# Reading a minibinder interface on a Rothia putative glycoside hydrolase

A phenylalanine projects from a helix of the target, a putative glycoside hydrolase from Rothia, and meets side chains from three strands of an 84-residue minibinder. Beside it run a glycine-rich loop and a short target strand.

Target sequence: TDENFLYGLAGFWVFGGGAFTGISATHHDAYDEIPHAPELSYDLGDPVGGIIAQKTAQTRAFTRGWAALNTGSKDVTVTVPSHLVDAANRPVPSSFTLRAHQGVVYRRKT

Starting binder: MRWVFIQIEYKGQTFFVFLTEAGLRANSASPNPSQEVKDLMRAMMEEAAKYSFDEAYKKVKELAKEYGADSFTILTGSEDFELQ

Predicted complex (target, then binder):
């Protein structure tokens, strides 16, 4: 589902947000599919710091964004840095409930 | 869209692959990946660019094996990968 996709993508950024990031395109099929998750194309830039845990939510800030995932079985209210927008370019509130096994990837408003 | 999130251990370091039909992304868990890890990551990115999803996945797995990765673990993925 879209939720599992964002959970995996958030994990990719949070746990693998080291100094080296690469990307390549696969052939053809991506050309014919309209992405349902615009977050896939985001480049969050470099990590600003390490992983910050808020209970079972694992969060990480980047120069151009922020990502978080809740690896636990219970919902967690997370605190979010300012100046972030979601995939619909809506401002992200300073806190929200991150559901069990939910992931999010937000970009910095420019 | 098909996708898979993979954790790879190689030469004492960890890196991650997020493969979709749109392409392959790779990140090192370390801020200072060794050249050997960078070489494998680059090889995977270069080979994945040549193929569709199923073939790209096979190539990534083959490269991990060829280079001698210590582990190749599917963390999560689209429906065909959720069972591991």
């Amino acid at each position: 589902t879209d939720e599992n996709f964002l959970y995996g993508l958030a994990g990719f950024w949070v746990f693998g947000g080291g100094a080296f990031t690469g990307i390549s395109a696969t052939h053809h099929d991506a050309y014919d599919e309209i992405p349902h998750a615009p977050e896939l194309s985001y480049d969050l830039g470099d990590p600003v710091g390490g992983i910050i845990a808020q209970k079972t939510a694992q969060t990480r800030a980047f120069t151009r964004g922020w990502a978080a995932l809740n690896t636990g079985s219970k919902d967690v209210t997370v605190t979010v840095p300012s100046h972030l927008v979601d995939a619909a370019n809506r401002p992200v509130p300073s806190s929200f409930t991150l559901r069990a096994h939910q992931g999010v990837v937000y970009r910095r408003k420019t | 869209m098909r996708w898979v999130f993979i954790q790879i251990e190689y030469k004492g370091q960890t890196f991650f692959v997020f493969l979709t039909e749109a392409g392959l992304r790779a990140n090192s868990a370390s801020p200072n990946p060794s050249q050997e890890v960078k070489d494998l990551m680059r090889a995977m990115m270069e080979e994945a660019a040549k193929y569709s999803f199923d073939e790209a996945y096979k190539k990534v797995k083959e490269l991990a094996k060829e280079y001698g990765a210590d582990s190749f673990t599917i963390l999560t993925g689209s429906e065909d990968f959720e069972l591991q």

That phenylalanine is target F12. Every mutation below is made in the binder, and each trial is compared with the current lead, the best design up to that point. All structures and binding effects come from computation, not experiment.

## Helix 1 and strand 3

What does M45V, in helix 1, do to the starting design?

Result: The predicted effect is negative. Methionine lies against target F20, G22 and I23, whereas valine reaches target I23 and S24. Binder F16 also loses target F12, although binder S28 gains a backbone hydrogen bond. In this setting, the lost aromatic contacts may outweigh the gains.

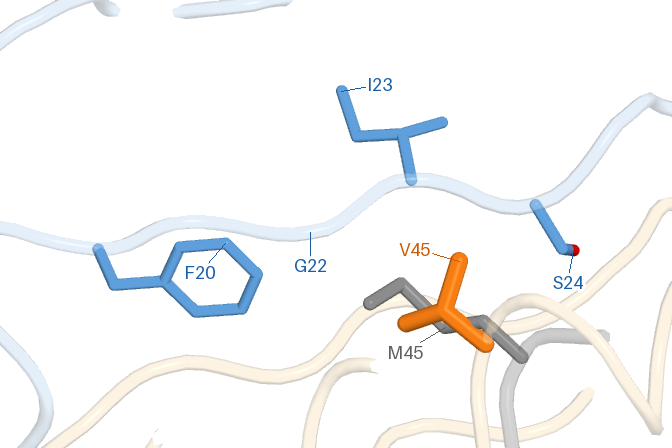
M45V, with the old side chain gray, the new one orange, and target F20, G22, I23 and S24 blue. Dashes in these pictures mark polar contacts in a single prediction; the text follows the consensus of the predictions, so the two can differ.

How do A26Q and S28T, both in strand 3, fare together?

Result: The pair ranks far lower. In the current lead, binder A26 only grazes target F12 and the glycine-rich loop, while binder S28 bonds backbone to backbone with target G18. The variant cannot be placed reliably on the target. Larger side chains may crowd this close approach, but neither mutation is tested alone.

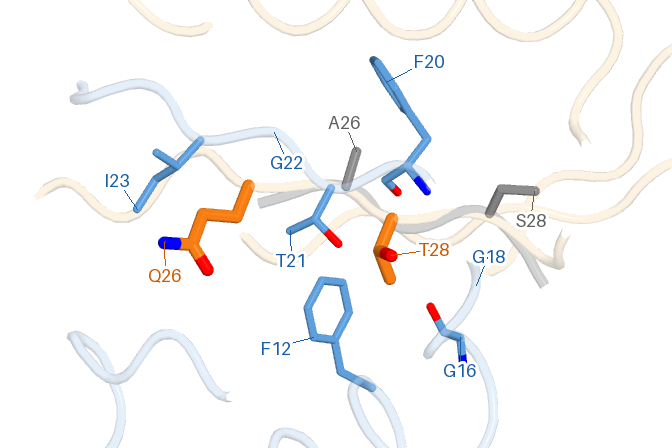
A26Q and S28T overlaid on the earlier design's pose, near target F12, G18 and F20.

What follows from N27Y in strand 3 with E82P in helix 3?

Result: The design is predicted to bind far worse. Binder N27 rests on target F12, G16 and T21 and hydrogen-bonds to the target G16 backbone, while binder E82 has no lasting contact. No dependable complex emerges after the change. Tyrosine may be too bulky for the asparagine's niche, and proline could separately disturb the helix.

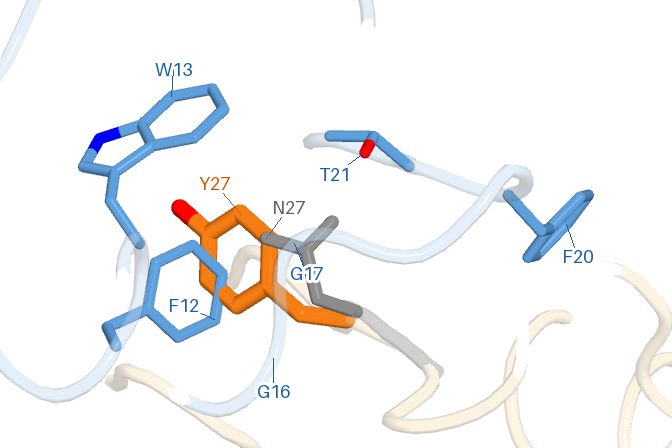
N27Y overlaid on the earlier design's pose, near target F12, W13, G16 and T21.

## The face of the sheet

How does the binder respond to F5L in strand 1 and L24I in strand 3?

Result: It ranks higher, and both mutations enter the current lead. Leucine keeps target G11 and F12 but gives up target G8, which binder W3 picks up. Isoleucine preserves the backbone bond to target S24. Binder F18 and T20 lose target L40, and binder E21 no longer sits close to the like-charged target E33. Reduced repulsion or isoleucine's preference for strands could help, but the credit cannot be divided.

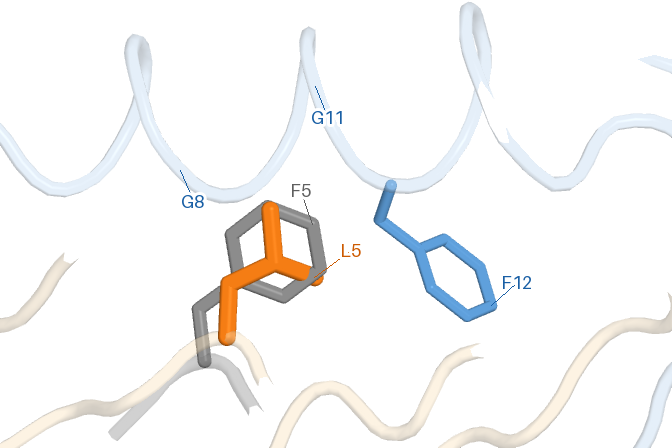
F5L beside target G8, G11 and F12.

What happens when F16N in strand 2 accompanies N27L in strand 3?

Result: The combination is predicted to be strongly deleterious. Binder F16 covers target F15 and G16, and binder N27 hydrogen-bonds to target T21 and the target G16 backbone. The variant has no convincing bound arrangement. Plausibly, one site loses a needed nonpolar surface while the other loses its hydrogen-bonding amide.

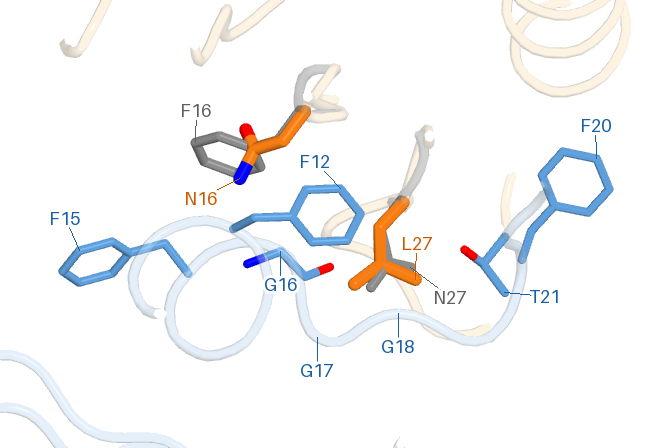
F16N and N27L with target F12, F15, G16 and T21.

## The turn into strand 3

Where does the loop mutation A22Y rank?

Result: It scores above the current lead and replaces it. Alanine merely brushes the target, whereas tyrosine lies against target E33, I34 and L40 and hydrogen-bonds to the target E33 backbone. Binder F18 and T20 also regain target L40. The large ring appears to bridge a gap that a methyl group cannot.

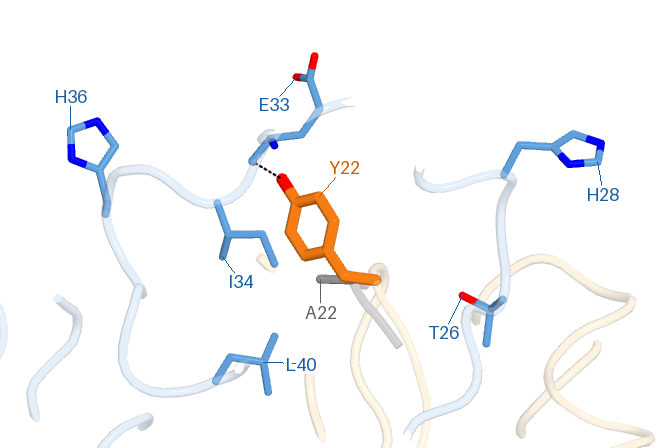
A22Y among target T26, H28, E33, I34 and L40.

What is the effect of G23E, at the start of strand 3?

Result: The predicted effect is strongly negative. Glycine lightly touches target A25 and T26, and glutamate likewise makes only glancing contacts. Nearby packing shifts: binder T20 and Y22 lose target L40, and binder R25 gains it but loses its hydrogen bond to the target Y42 backbone. A side chain here may distort the turn and displace its neighbours.

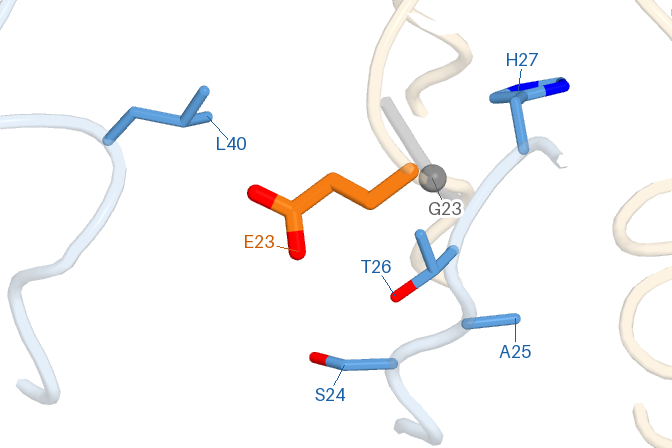
G23E near target S24, A25, T26, H27 and L40.

## Strand 2 and its surroundings

How do the adjacent strand 2 mutations V17M and F18R perform?

Result: They score far below the current lead. Binder V17 scarcely meets target F12, but binder F18 nestles among target F5, G8, L9, F12 and L40. The variant finds no trustworthy placement. Burying a charge in that nonpolar patch is a likely cause, though this trial does not isolate it.

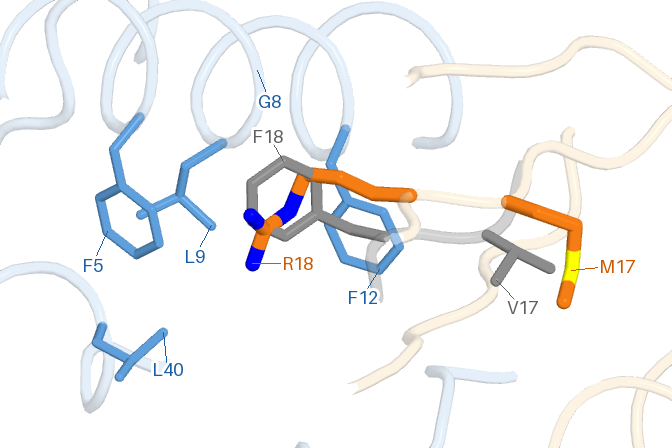
V17M and F18R facing target F5, G8, L9, F12 and L40.

What about F18L at the same strand 2 position?

Result: This variant is predicted to bind worse. Leucine retains only target F12 from the phenylalanine's patch, and binder S28 loses a backbone bond to target A19. Being hydrophobic seems insufficient here, probably because it takes a broad ring to span this part of the target helix.

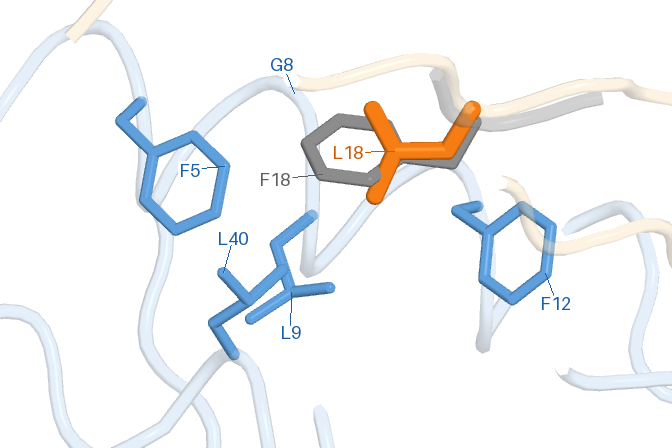
F18L with target F5, G8, L9, F12 and L40.

What comes of pairing F16Y in strand 2 with M45V in helix 1?

Result: The pair is predicted to be beneficial and is carried forward. Tyrosine keeps the ring's contacts with target F12, F15 and G16. Binder M45 by now only skims target S24, while valine sits against target I23, S24 and A25. Binder T20 and Y51 gain backbone hydrogen bonds to target H27, though binder F18 loses some packing. Unlike in the first trial, methionine has little contact to surrender, which may explain the reversal, but F16Y could also be responsible.

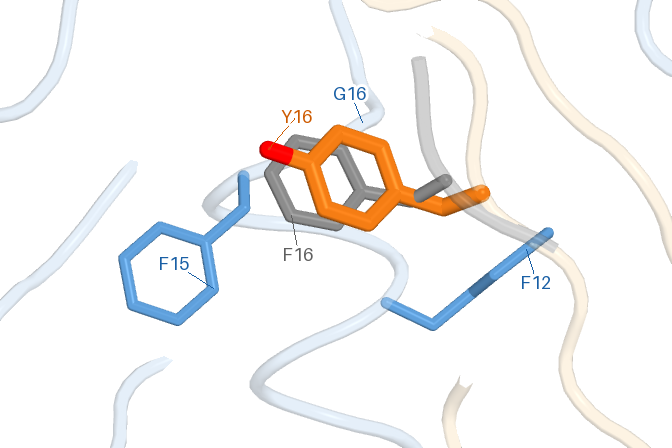
F16Y against target F12, F15 and G16.

## The rim of the interface

How does G23E in strand 3 fare alongside A49S in helix 1?

Result: The design ranks lower. Both original residues make only faint contact. Glutamate now leans on target L40 and makes a backbone hydrogen bond to target H27, while serine bonds backbone to backbone with target H28. Binder M1 loses target L40. The added contacts do not explain the drop, which may again reflect the loss of glycine's flexibility.

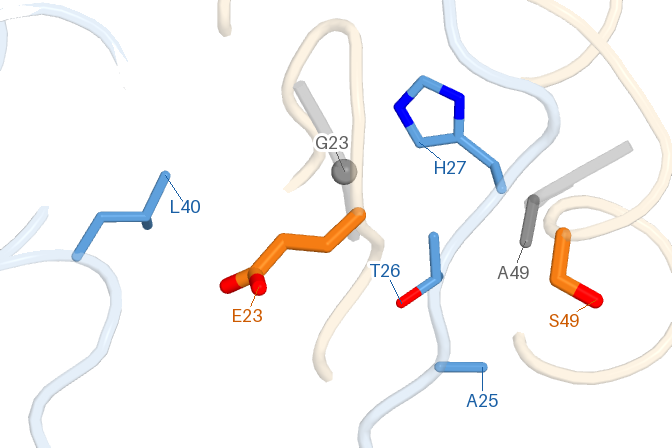
G23E and A49S near target A25, T26, H27 and L40.

What do P31S in a loop and E79L in helix 3 do together?

Result: Their predicted effect is negative. Binder P31 rests against target F20 and binder E79 against target T1, and neither replacement holds a steady contact. The backbone bond between binder S28 and target G18 also disappears. Proline stacks well on aromatic rings and stiffens loops, so its removal may matter, although the two effects are not separated.

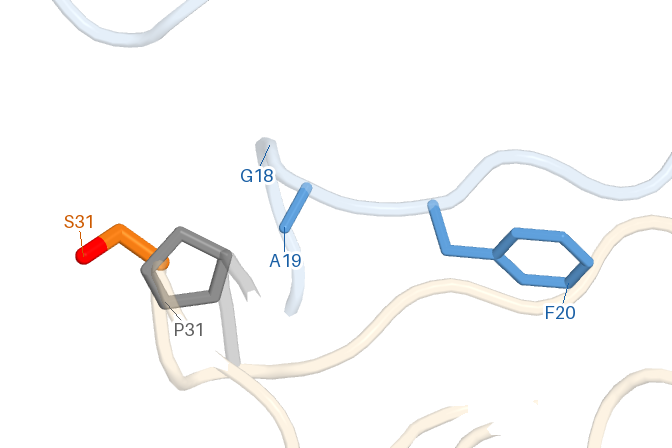
P31S beside target G18, A19 and F20.

## Central strands and outlying positions

How does the loop mutation E21F combine with R25V in strand 3?

Result: The variant ranks far lower. Binder E21 hardly engages the target, but binder R25 stretches along target F12, W13 and S24 and hydrogen-bonds to the backbones of target L40 and Y42. No reliable complex is obtained. Valine has neither arginine's reach nor its side-chain donors, making it the likelier cause.

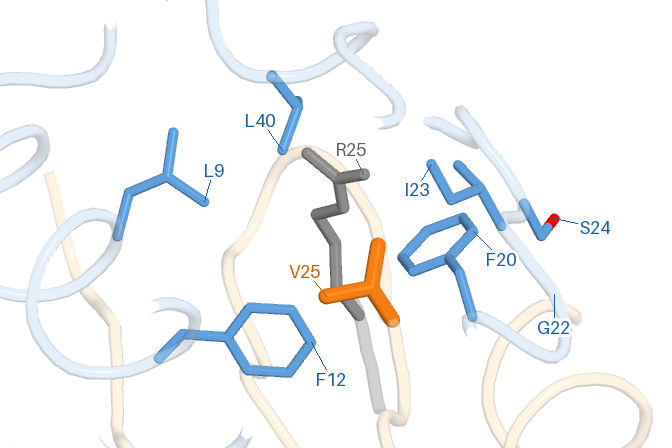
R25V with target L9, F12, S24 and L40.

What does F18R, in strand 2, do on its own?

Result: It is predicted to be strongly deleterious. Phenylalanine covers target G8, L9 and F12 in the current lead, and with arginine the binder has no well-defined position. F18R is therefore enough for a large loss without V17M, presumably because this patch offers its charge no partner.

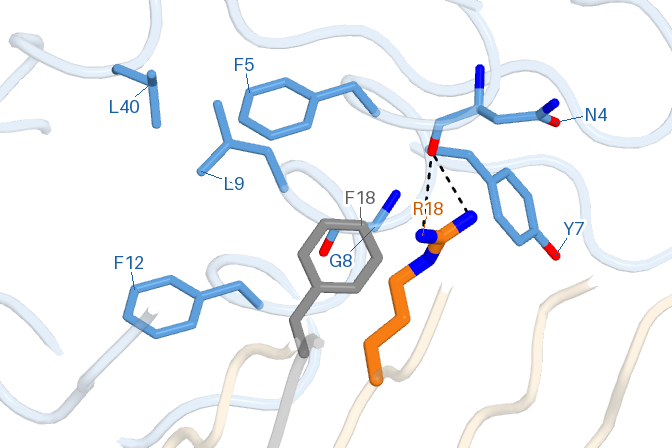
F18R facing target F5, G8, L9 and F12.

Where does K61R, in helix 2, leave the design?

Result: It is predicted to be about neutral, and the current lead stays. Neither lysine nor arginine makes lasting contact with the target, and the positive charge is conserved.

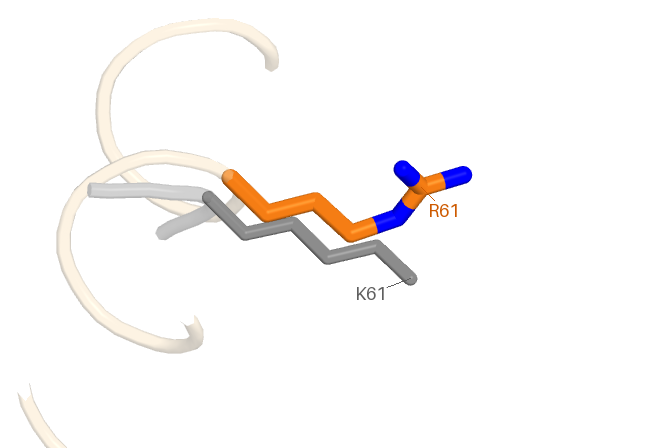
K61R, with no target residue close enough to be drawn.

What happens with G23H and N27Y, both in strand 3?

Result: The design scores far below the current lead. Binder G23 grazes target A25, T26 and H27, while binder N27 contacts target F12 and bonds to the target G16 backbone. The variant cannot be positioned with confidence. Every earlier trial altering either position also ranks lower, so added bulk at either could be responsible.

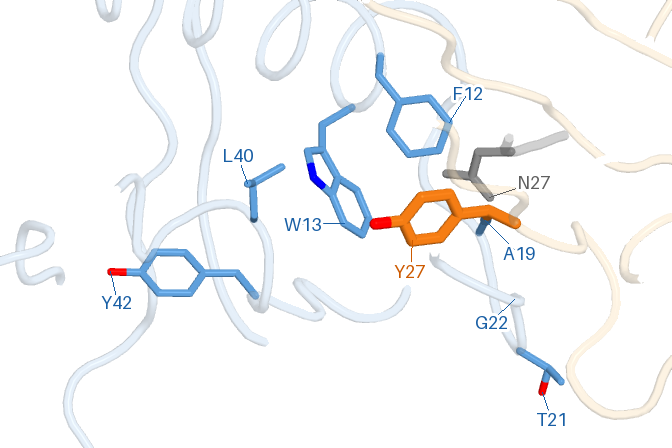
N27Y near target F12, W13, A19 and T21.

How do Y22I in the loop before strand 3 and G77Y in strand 4 fare?

Result: The variant is predicted to bind worse. Binder Y22 now lies against target A30 and P35 and shares a backbone bond with target H27. Isoleucine touches target A30 and L40 but loses the other two interactions, and binder Y16 loses target F12. Binder position 77 makes no steady contact either way. The missing tyrosine ring is a plausible cause, though G77Y might affect the fold.

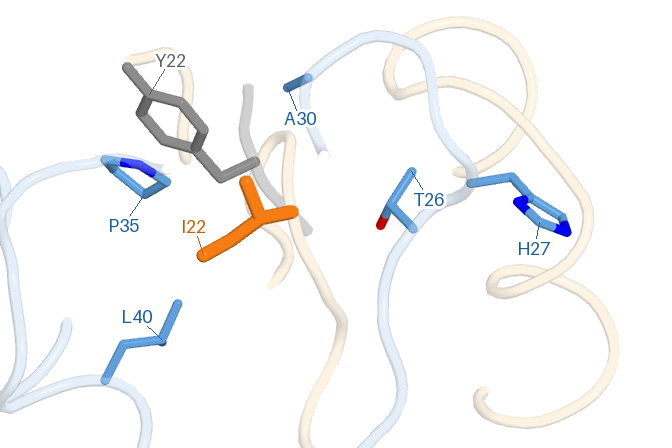
Y22I among target H27, A30, P35 and L40.

## The interface as a whole

The best design carries F5L, F16Y, A22Y, L24I and M45V. It ranks far higher than the starting binder, and its interface is predicted with confidence.

Final binder: MRWVLIQIEYKGQTFYVFLTEYGIRANSASPNPSQEVKDLMRAMVEEAAKYSFDEAYKKVKELAKEYGADSFTILTGSEDFELQ

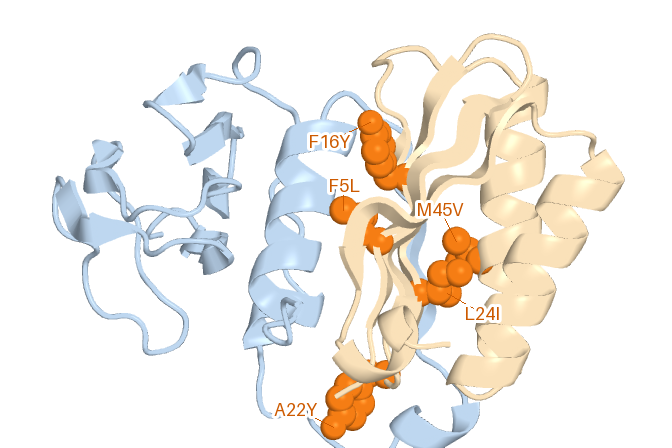
The final complex, with the target pale blue, the binder pale orange, and side chains that differ from the start as orange spheres.

The predictions favor a binder that surrounds target F12 with nonpolar surface: aromatic rings at binder positions 16 and 18, particularly phenylalanine at 18, with binder W3 and L5 along the same target helix. Binder R25 and N27 combine packing on target F12 with hydrogen bonds to the target backbone, which suits a long donor at the first position and a compact amide at the second. Binder I24, A26 and S28 pair through their backbones with target A25, I23 and G18.

At the rim, the favored binder has tyrosine at 22, glycine at 23 and proline at 31, while valine at 45 is supported only in combination with other mutations. The predictions argue most directly against a charge or a smaller side chain at binder position 18 and against glutamate at 23. Paired mutations suggest also avoiding extra bulk at binder positions 26 to 28, a short side chain at 25, and removal of the ring at 16 or 22.